A tryptophan gives this target site its character: a broad aromatic surface set among leucines, isoleucines, valines and alanines. The target is a DUF6378 domain-containing protein from Pasteurellaceae, and the binder is a 67-residue miniprotein. Every structure and every binding effect described here is a model's prediction, not an experimental finding.

Target sequence: MEQNNNVLIDIRNERAKTHGNFNDGAEVFEMLTAPITQALNDGQISKTQYYGLTMAMSKVTRILVGNPDESDHWIDGANYLLLGGNINEQS

Starting binder sequence: SPPAEFLEALAEAAKNAKSPTLKRALGRAAFLLYEAFPEEFSEDDDISDDTREIIREGGEDYKESRS

Here is the predicted structure of the unmutated complex.
Amino acid sequence: MEQNNNVLIDIRNERAKTHGNFNDGAEVFEMLTAPITQALNDGQISKTQYYGLTMAMSKVTRILVGNPDESDHWIDGANYLLLGGNINEQS
Amino acid sequence: SPPAEFLEALAEAAKNAKSPTLKRALGRAAFLLYEAFPEEFSEDDDISDDTREIIREGGEDYKESRS
Repeated sequence: MEQNNNVLIDIRNERAKTHGNFNDGAEVFEMLTAPITQALNDGQISKTQYYGLTMAMSKVTRILVGNPDESDHWIDGANYLLLGGNINEQS
Repeated sequence: SPPAEFLEALAEAAKNAKSPTLKRALGRAAFLLYEAFPEEFSEDDDISDDTREIIREGGEDYKESRS
């Protein structure tokens, strides 16, 4: 299965044209979170960091594929990263 | 601004990540948001120089993955 075989050149325009694009959201989400899962499995991040990073990626996905005008998505994404990054004992 | 704060948070996470694969993923996320919403990031001082470098590298990585 080929990953990244479609370019997300203009996600805003693609999103506007694709009303039932749950599959597009799932693909974006998987692309963003697969490396996070790998980092957890490799012992590079804690479960708390994994959770914060993954939740942040869900907000990135909602912005890119869903509604970018919802300010809560941007705020929530930043907050999840702060929770994960601030919990990082290595920082 | 919330968009700038999110991008800065993504870049900070990328800088702190020990995994090269995770660094690339976070950079790609920052790049995608930056490119999709240029009006949110039009001011020169909204985004730090470090963040701009992470976004630039994320964009190169994303474009390289295209076929």

The tryptophan is target Trp74. In the starting design, binder residues Pro3 and Phe6 from helix 1, Leu33 from helix 2, and Phe37 and Phe41 from the following loop all pack against it. Phe6 also reaches target Val60, Ile63, Gly77, Ala78 and Leu81, while helix 2 runs along target Pro35, Ile36, Ala39, Met57 and Leu64. This design is the first reference; a mutant that improves on it takes its place.

What happens when binder Ala9, on helix 1, and Thr21, on helix 2, change together in the mutant Ala9Glu/Thr21Asn?

Prediction: predicted affinity is higher, and this mutant becomes the reference. Ala9 touches target Leu81, whereas Glu9 lies against Ala78 and Leu82. Thr21 meets Pro35; Asn21 keeps that contact and adds Gln38, a polar neighbor that probably suits its amide. The binder also shifts in its site, so neither substitution can be credited alone.

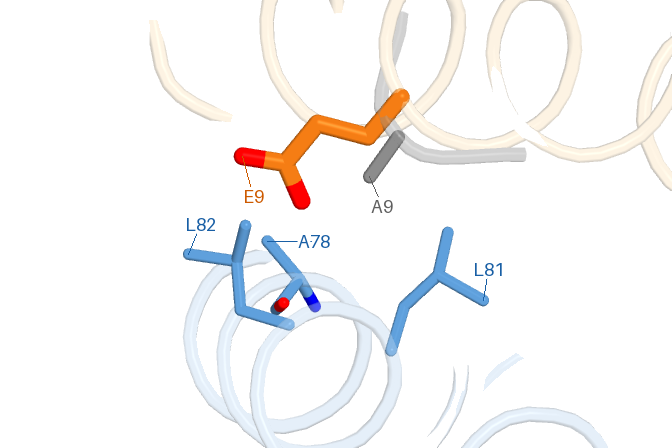
Ala9Glu beside target Ala78, Leu81 and Leu82, with the old side chain gray, the new one orange and the target blue. In every panel, a dashed line is a polar contact in that particular model; only those that persist from model to model count as bonds in the text.

Next, how does the reference respond to Pro2Gln/Leu22Phe, one substitution at the start of helix 1 and one on helix 2?

Prediction: the mutant is predicted to bind far more weakly, so the reference stands. Gln2 keeps Pro2's contact with target Ile75. Leu22 packs against Leu53 and Ile87; Phe22 holds Leu53 but exchanges Ile87 for Ile45 and Gly85. Elsewhere, Phe6 loses Ile63 and Ala29 loses Val60. The larger aromatic ring may disturb the neighboring packing, though the pair leaves the cause unresolved.

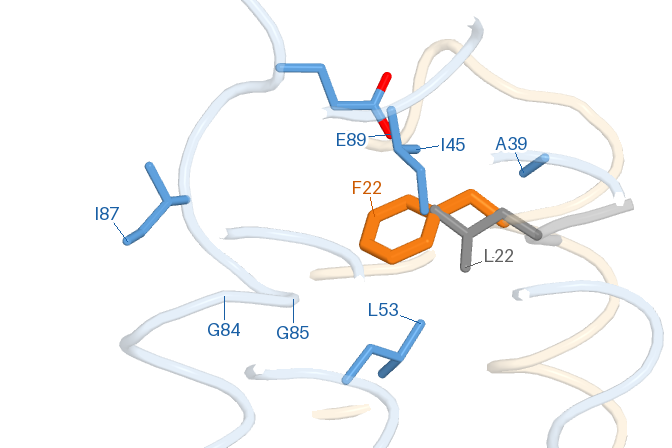
Leu22Phe with target residues including Ile45, Leu53, Gly85 and Ile87.

What if two helix 1 residues change at once, as Pro2Trp/Phe6Ile?

Prediction: predicted affinity falls sharply, and the mutant is set aside. In the reference, Pro2 rests on target Ile75, and Phe6 spans Val60, Ile63, Trp74, Gly77 and Ala78. The model doesn't place the mutant reliably, so its new contacts can't be read. Losing the aromatic ring at position 6 is a plausible cost, but Trp2 could contribute too.

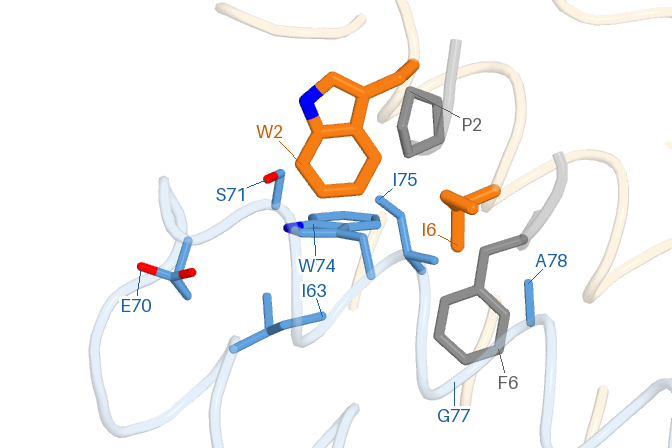
Pro2Trp and Phe6Ile near target residues including Ile63, Trp74, Ile75 and Ala78.

Does it matter whether position 9 is charged or greasy? The mutant Glu9Leu tests this alone.

Prediction: predicted affinity is essentially unchanged, and the reference stays. Both side chains pack against target Ala78 and Leu82. The shared contacts suggest that, here, reaching these residues matters more than carrying a charge.

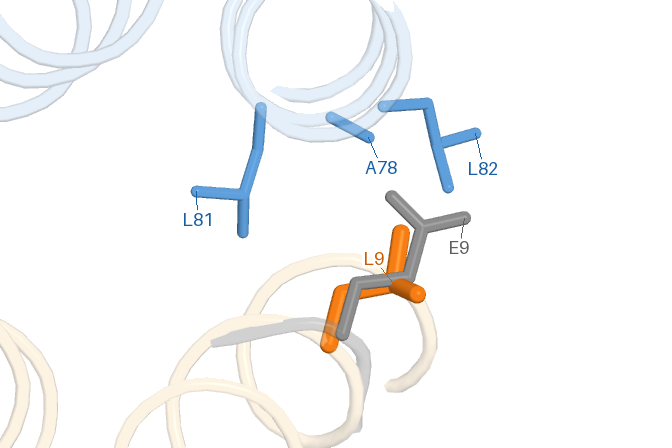
Glu9Leu beside target Ala78, Leu81 and Leu82.

What follows from Glu9Gln/Leu22Glu, which removes a charge from helix 1 and places one on helix 2?

Prediction: the mutant is predicted to bind much worse and isn't adopted. Glu9 had met target Ala78 and Leu82, and Leu22 had met Leu53 and Ile87. No dependable placement emerges for the mutant. A charge at position 22 probably fits poorly beside those nonpolar partners, although Gln9 changes at the same time.

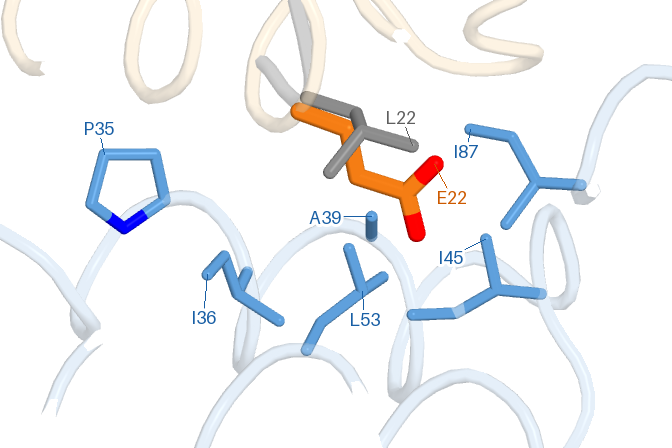
Leu22Glu laid onto the reference's pose, with target residues including Ile45, Leu53 and Ile87.

Helix 3 holds binder Gly58, which has no lasting contact with the target. What does Gly58Ala do?

Prediction: predicted affinity stays about the same, so the reference is kept. Ala58 has no lasting target contact either. Binder Tyr62 loses its contact with target Met31, yet the overall prediction hardly moves.

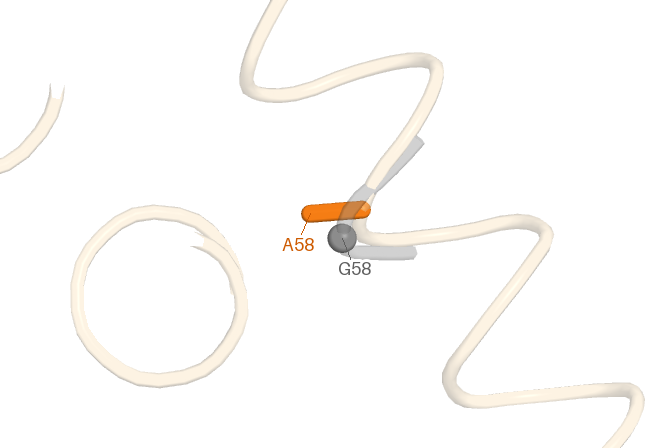
Gly58Ala on helix 3, with no target residue close enough to be drawn.

How does helix 2 tolerate Leu32Asp?

Prediction: the substitution is predicted to destabilize the complex severely, and it isn't carried forward. Leu32 packs against target Leu64, but the model finds no trustworthy placement for the Asp32 mutant. With only one change made, the likely reason is an acidic group replacing a nonpolar one in greasy surroundings.

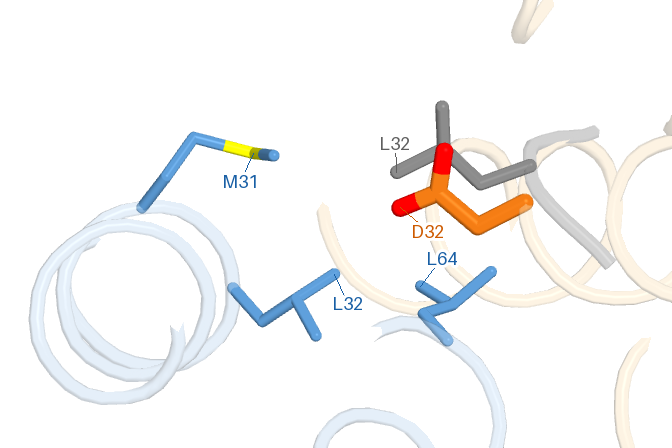
Leu32Asp laid onto the reference's pose, with target Met31, Leu32 and Leu64.

In the loop after helix 2, what does Glu40Lys change?

Prediction: this mutant is predicted to bind more tightly and becomes the new reference. Glu40 has no lasting target contact. Lys40 packs against target Pro68, hydrogen-bonds to that residue's backbone and forms a salt bridge with Asp69. Opposite charges now meet where like charges were near each other, which probably explains the gain.

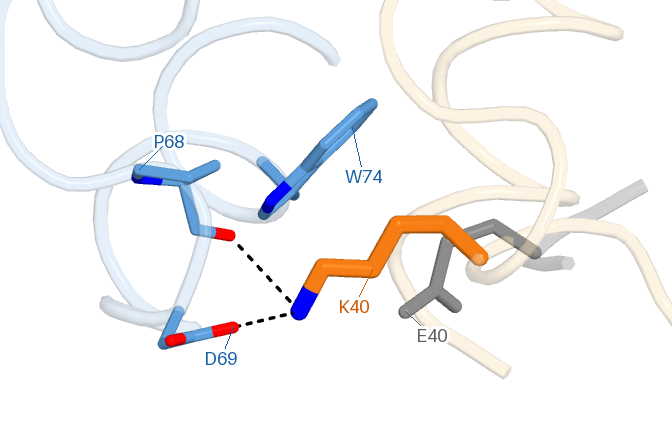
Glu40Lys with target Pro68, Asp69 and Trp74.

Can a smaller residue at position 6 be paired with a new acidic one on helix 2, as Phe6Val/Ala36Glu?

Prediction: predicted affinity is lower, and the reference remains. Phe6 covers target Val60, Ile63, Trp74, Gly77, Ala78 and Leu81; Val6 keeps only Trp74 and Ala78. Ala36 merely brushes Leu8, Arg12 and Leu64, while Glu36 gains a salt bridge with target Arg15. That gain apparently doesn't offset the mutant's losses, among which the reduced nonpolar coverage at position 6 is a likely contributor.

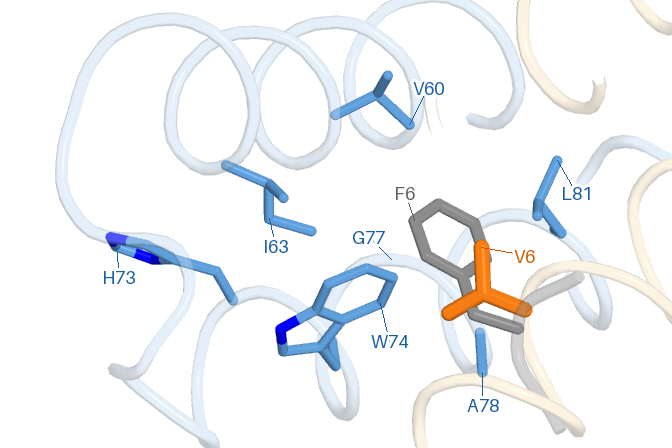
Phe6Val near target residues including Val60, Ile63, Trp74, Ala78 and Leu81.

What happens when Leu22Phe appears in the current reference alongside Arg66Leu on helix 3?

Prediction: predicted affinity drops by a large margin, so the mutant is rejected. Phe22 keeps target Leu53 and adds Ile45 and Ile87. Arg66, however, hydrogen-bonds to the backbone of target Asn5, and Leu66 has no lasting target contact. The lost polar interaction may hurt, but Phe22 can't be cleared of blame.

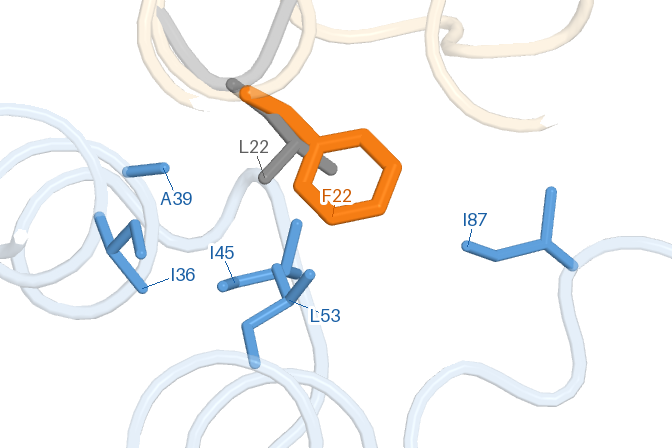
Leu22Phe with target Ile36, Ala39, Ile45, Leu53 and Ile87.

What is the effect of Glu9Ser/Leu33Tyr, which touches both main binding helices?

Prediction: the mutant is predicted to bind far worse, and the reference holds. Glu9 packs against target Leu82; Leu33 sits among Val60, Ile63, Leu64 and Trp74. The mutant has no reliable modelled placement. Tyrosine's bulk and polar hydroxyl may fit badly in this nonpolar cluster, but the short Ser9 is a second possible cause.

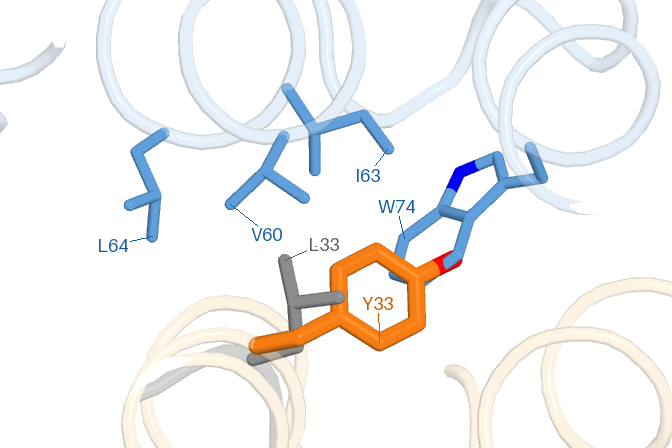
Leu33Tyr laid onto the reference's pose, with target Val60, Ile63, Leu64 and Trp74.

Both substitutions in Glu9Ala/Lys40Arg keep a broadly similar character at one site and shorten the side chain at the other. How does the pair fare?

Prediction: the complex is predicted to be less stable, and the mutant is dropped. Arg40 reproduces every listed Lys40 contact: the packing and backbone hydrogen bond at target Pro68, and the salt bridge with Asp69. Ala9 touches Ala78 and Leu81 instead of Leu82. The shorter side chain at position 9 may fill less space, but the pair doesn't isolate it.

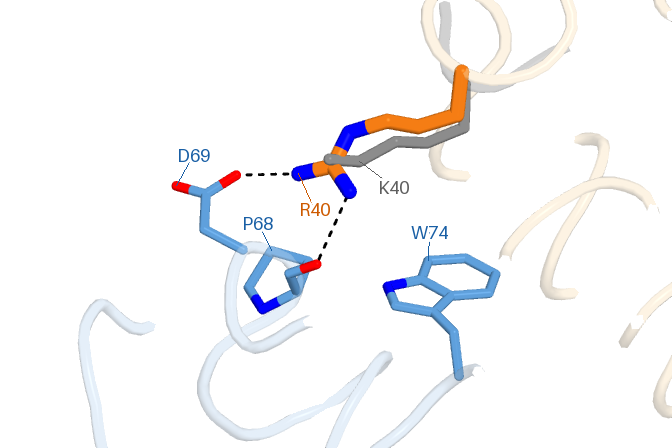
Lys40Arg with target Pro68, Asp69 and Trp74.

What does helix 2 make of Ala29Glu/Leu32Ile?

Prediction: predicted affinity is far lower, leaving the reference in place. Ala29 contacts target Met57, and Leu32 contacts Leu8, Met31 and Leu64. Neither replacement keeps a lasting target contact. The binder shifts, and Phe6, Asn21 and Leu22 each lose a contact as well. A charged, larger residue at position 29 is a reasonable suspect, without being proved the sole cause.

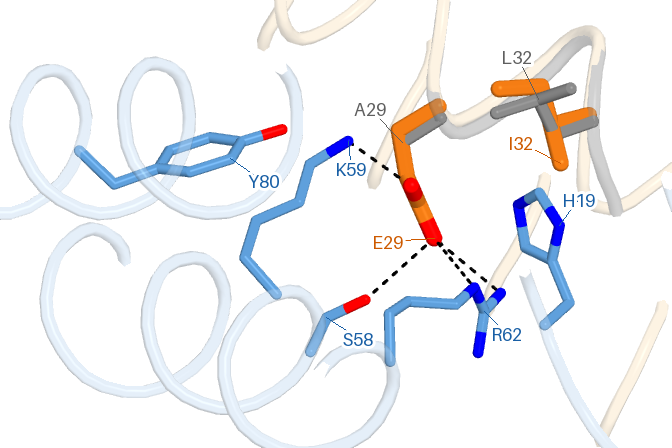
Ala29Glu and Leu32Ile, with the old binder laid onto the new pose and target residues including His19, Lys59, Arg62 and Tyr80.

Does a small polar group matter in Ala13Ser on helix 1?

Prediction: predicted affinity is nearly level with the reference, which stays. Ala13 only grazes target Gly85, and Ser13 only grazes Leu81 and Ile87. Such slight contacts on both sides fit a position with little influence.

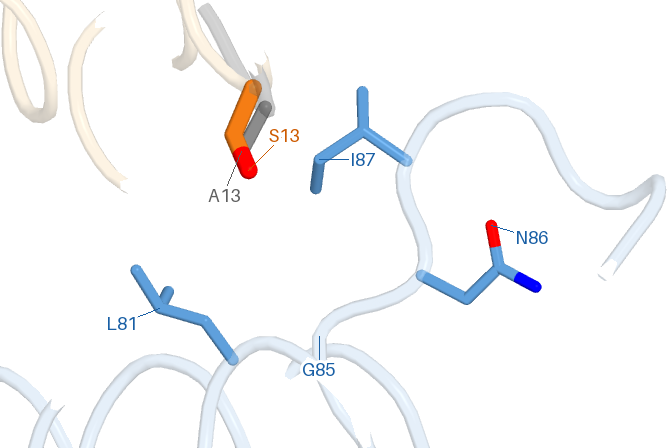
Ala13Ser with target Leu81, Gly85, Asn86 and Ile87.

Phe37 is one of the aromatic residues around target Trp74. What if it shrinks, as Phe37Val?

Prediction: the model expects no real change in binding, and the reference is retained. Phe37 packs against target Ile63, Leu64, Pro68 and Trp74; Val37 keeps the last two. Lys40 also gains a contact with Trp74, which may partly compensate for the smaller side chain.

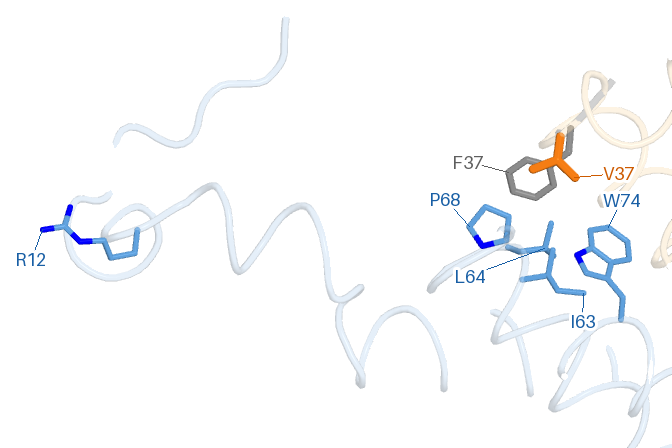
Phe37Val with target Arg12, Ile63, Leu64, Pro68 and Trp74.

What comes of Leu10Tyr/Leu26Gly, one substitution on each main binding helix?

Prediction: the mutant is predicted to bind much more weakly and isn't kept. Leu10 packs against target Leu81, while Leu26 only skims Leu53, Met57 and Leu81. The mutant's placement is too uncertain to compare. Gly26 removes a nonpolar side chain and may loosen the helix, but Tyr10 could be equally responsible.

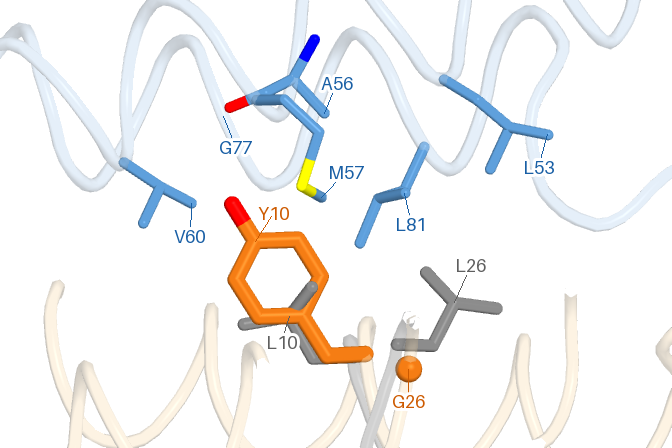
Leu10Tyr and Leu26Gly laid onto the reference's pose, with target residues including Leu53, Met57, Val60 and Leu81.

Can position 6 stay aromatic but gain a hydroxyl, with a branched residue at position 9? The mutant is Phe6Tyr/Glu9Ile.

Prediction: predicted affinity falls a long way, so the reference survives. Tyr6 retains most of Phe6's packing, loses target Leu81, and hydrogen-bonds to the backbone of Ala56. Ile9 packs against Leu81 and Leu82. These contacts don't explain so large a loss, and the two substitutions can't be separated.

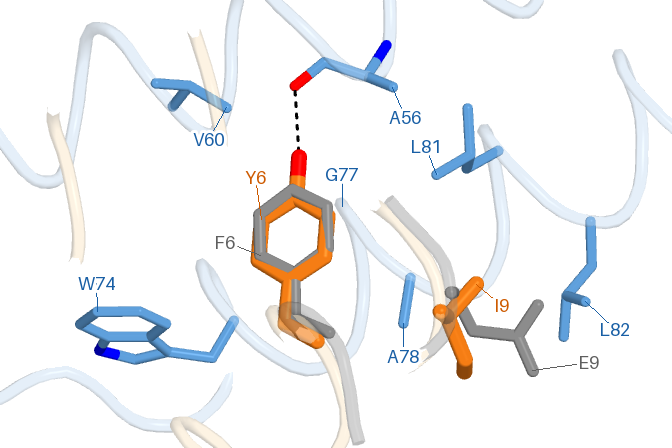
Phe6Tyr and Glu9Ile with target residues including Ala56, Trp74, Ala78, Leu81 and Leu82.

How does Glu9Leu behave when joined by Arg28Met on helix 2?

Prediction: the mutant is predicted to bind better and takes over as the reference. Leu9 packs against target Ala78 and Leu82, where Glu9 held only Leu82. Arg28 skims Met31 and Pro35; Met28 does the same and adds Leu32. A nonpolar side chain plausibly suits those neighbors, but the gain belongs to the pair.

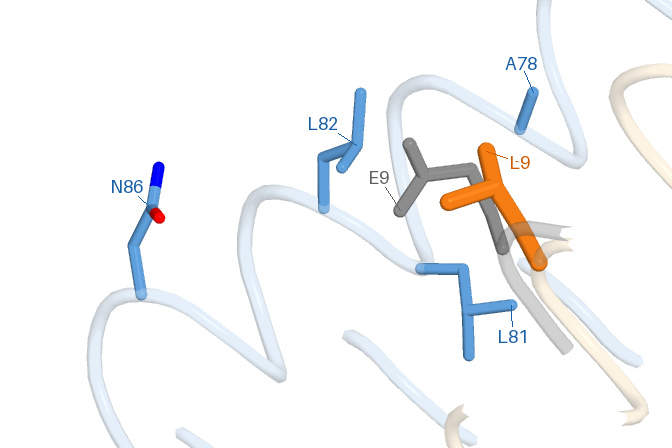
Glu9Leu with target Ala78, Leu81, Leu82 and Asn86.

Finally, what does Pro38Glu do in the loop near Lys40?

Prediction: predicted affinity is lower, and the reference is unchanged. Neither Pro38 nor Glu38 makes a lasting target contact, but Lys40 loses its hydrogen bond to the backbone of target Pro68. The new acidic residue may draw Lys40 away from that interaction.

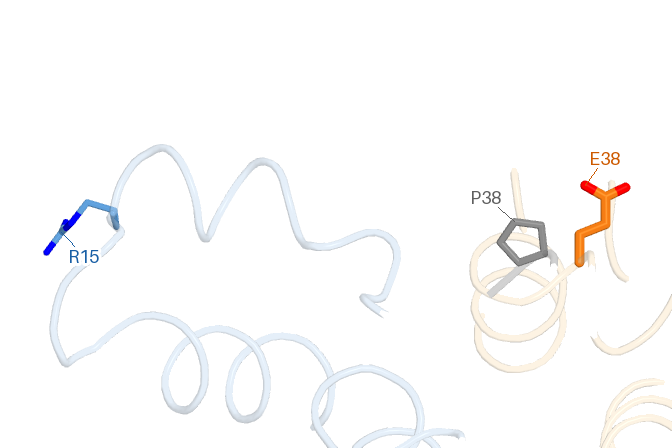
Pro38Glu with target Arg15.

The best design therefore carries Ala9Leu/Thr21Asn/Arg28Met/Glu40Lys relative to the start, and its predicted affinity is far higher.

Final binder sequence: SPPAEFLELLAEAAKNAKSPNLKRALGMAAFLLYEAFPEKFSEDDDISDDTREIIREGGEDYKESRS

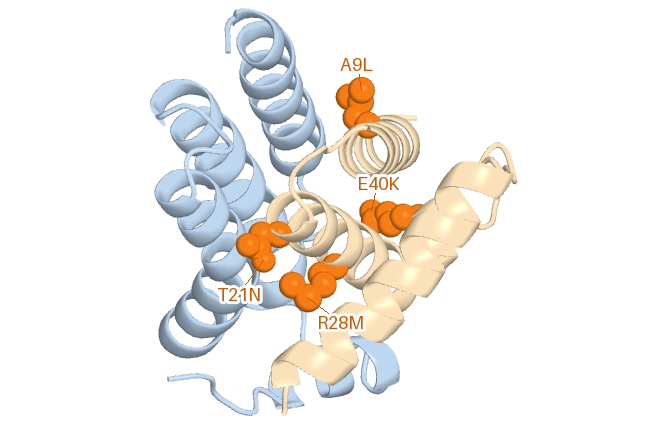
The whole final complex, with the target pale blue, the binder pale orange and the side chains that differ from the start shown as orange spheres.

What, then, does this target want from a binder? The predictions favor a nonpolar core around target Trp74, with Phe6 and Leu33 reaching Val60 and Ile63. Every mutant that alters either residue loses predicted affinity, although each carries a second substitution. Leucine is also the safest choice at positions 10, 22 and 32. The clearest warning there is Leu32Asp, which fails alone; the evidence at positions 10 and 22 comes only from pairs.

At position 9, the predictions favor a side chain that reaches target Ala78 and Leu82. Leucine matches glutamate when tested alone and belongs to the best design, whereas alanine, serine, glutamine and isoleucine appear only in losing pairs. Asn21 and Met28 arrive in winning pairs, so their separate value remains open.

Near target Pro68 and Asp69, the favored side chain is a positively charged one: Lys40 improves the prediction by itself. Arg40 preserves its contacts, but its own effect is unresolved. The predictions advise against adding an acidic residue at position 38, and against placing charge on the greasy face of helix 2. Positions 13 and 58 tolerate the small changes tried, and position 37 accepts valine as well as phenylalanine.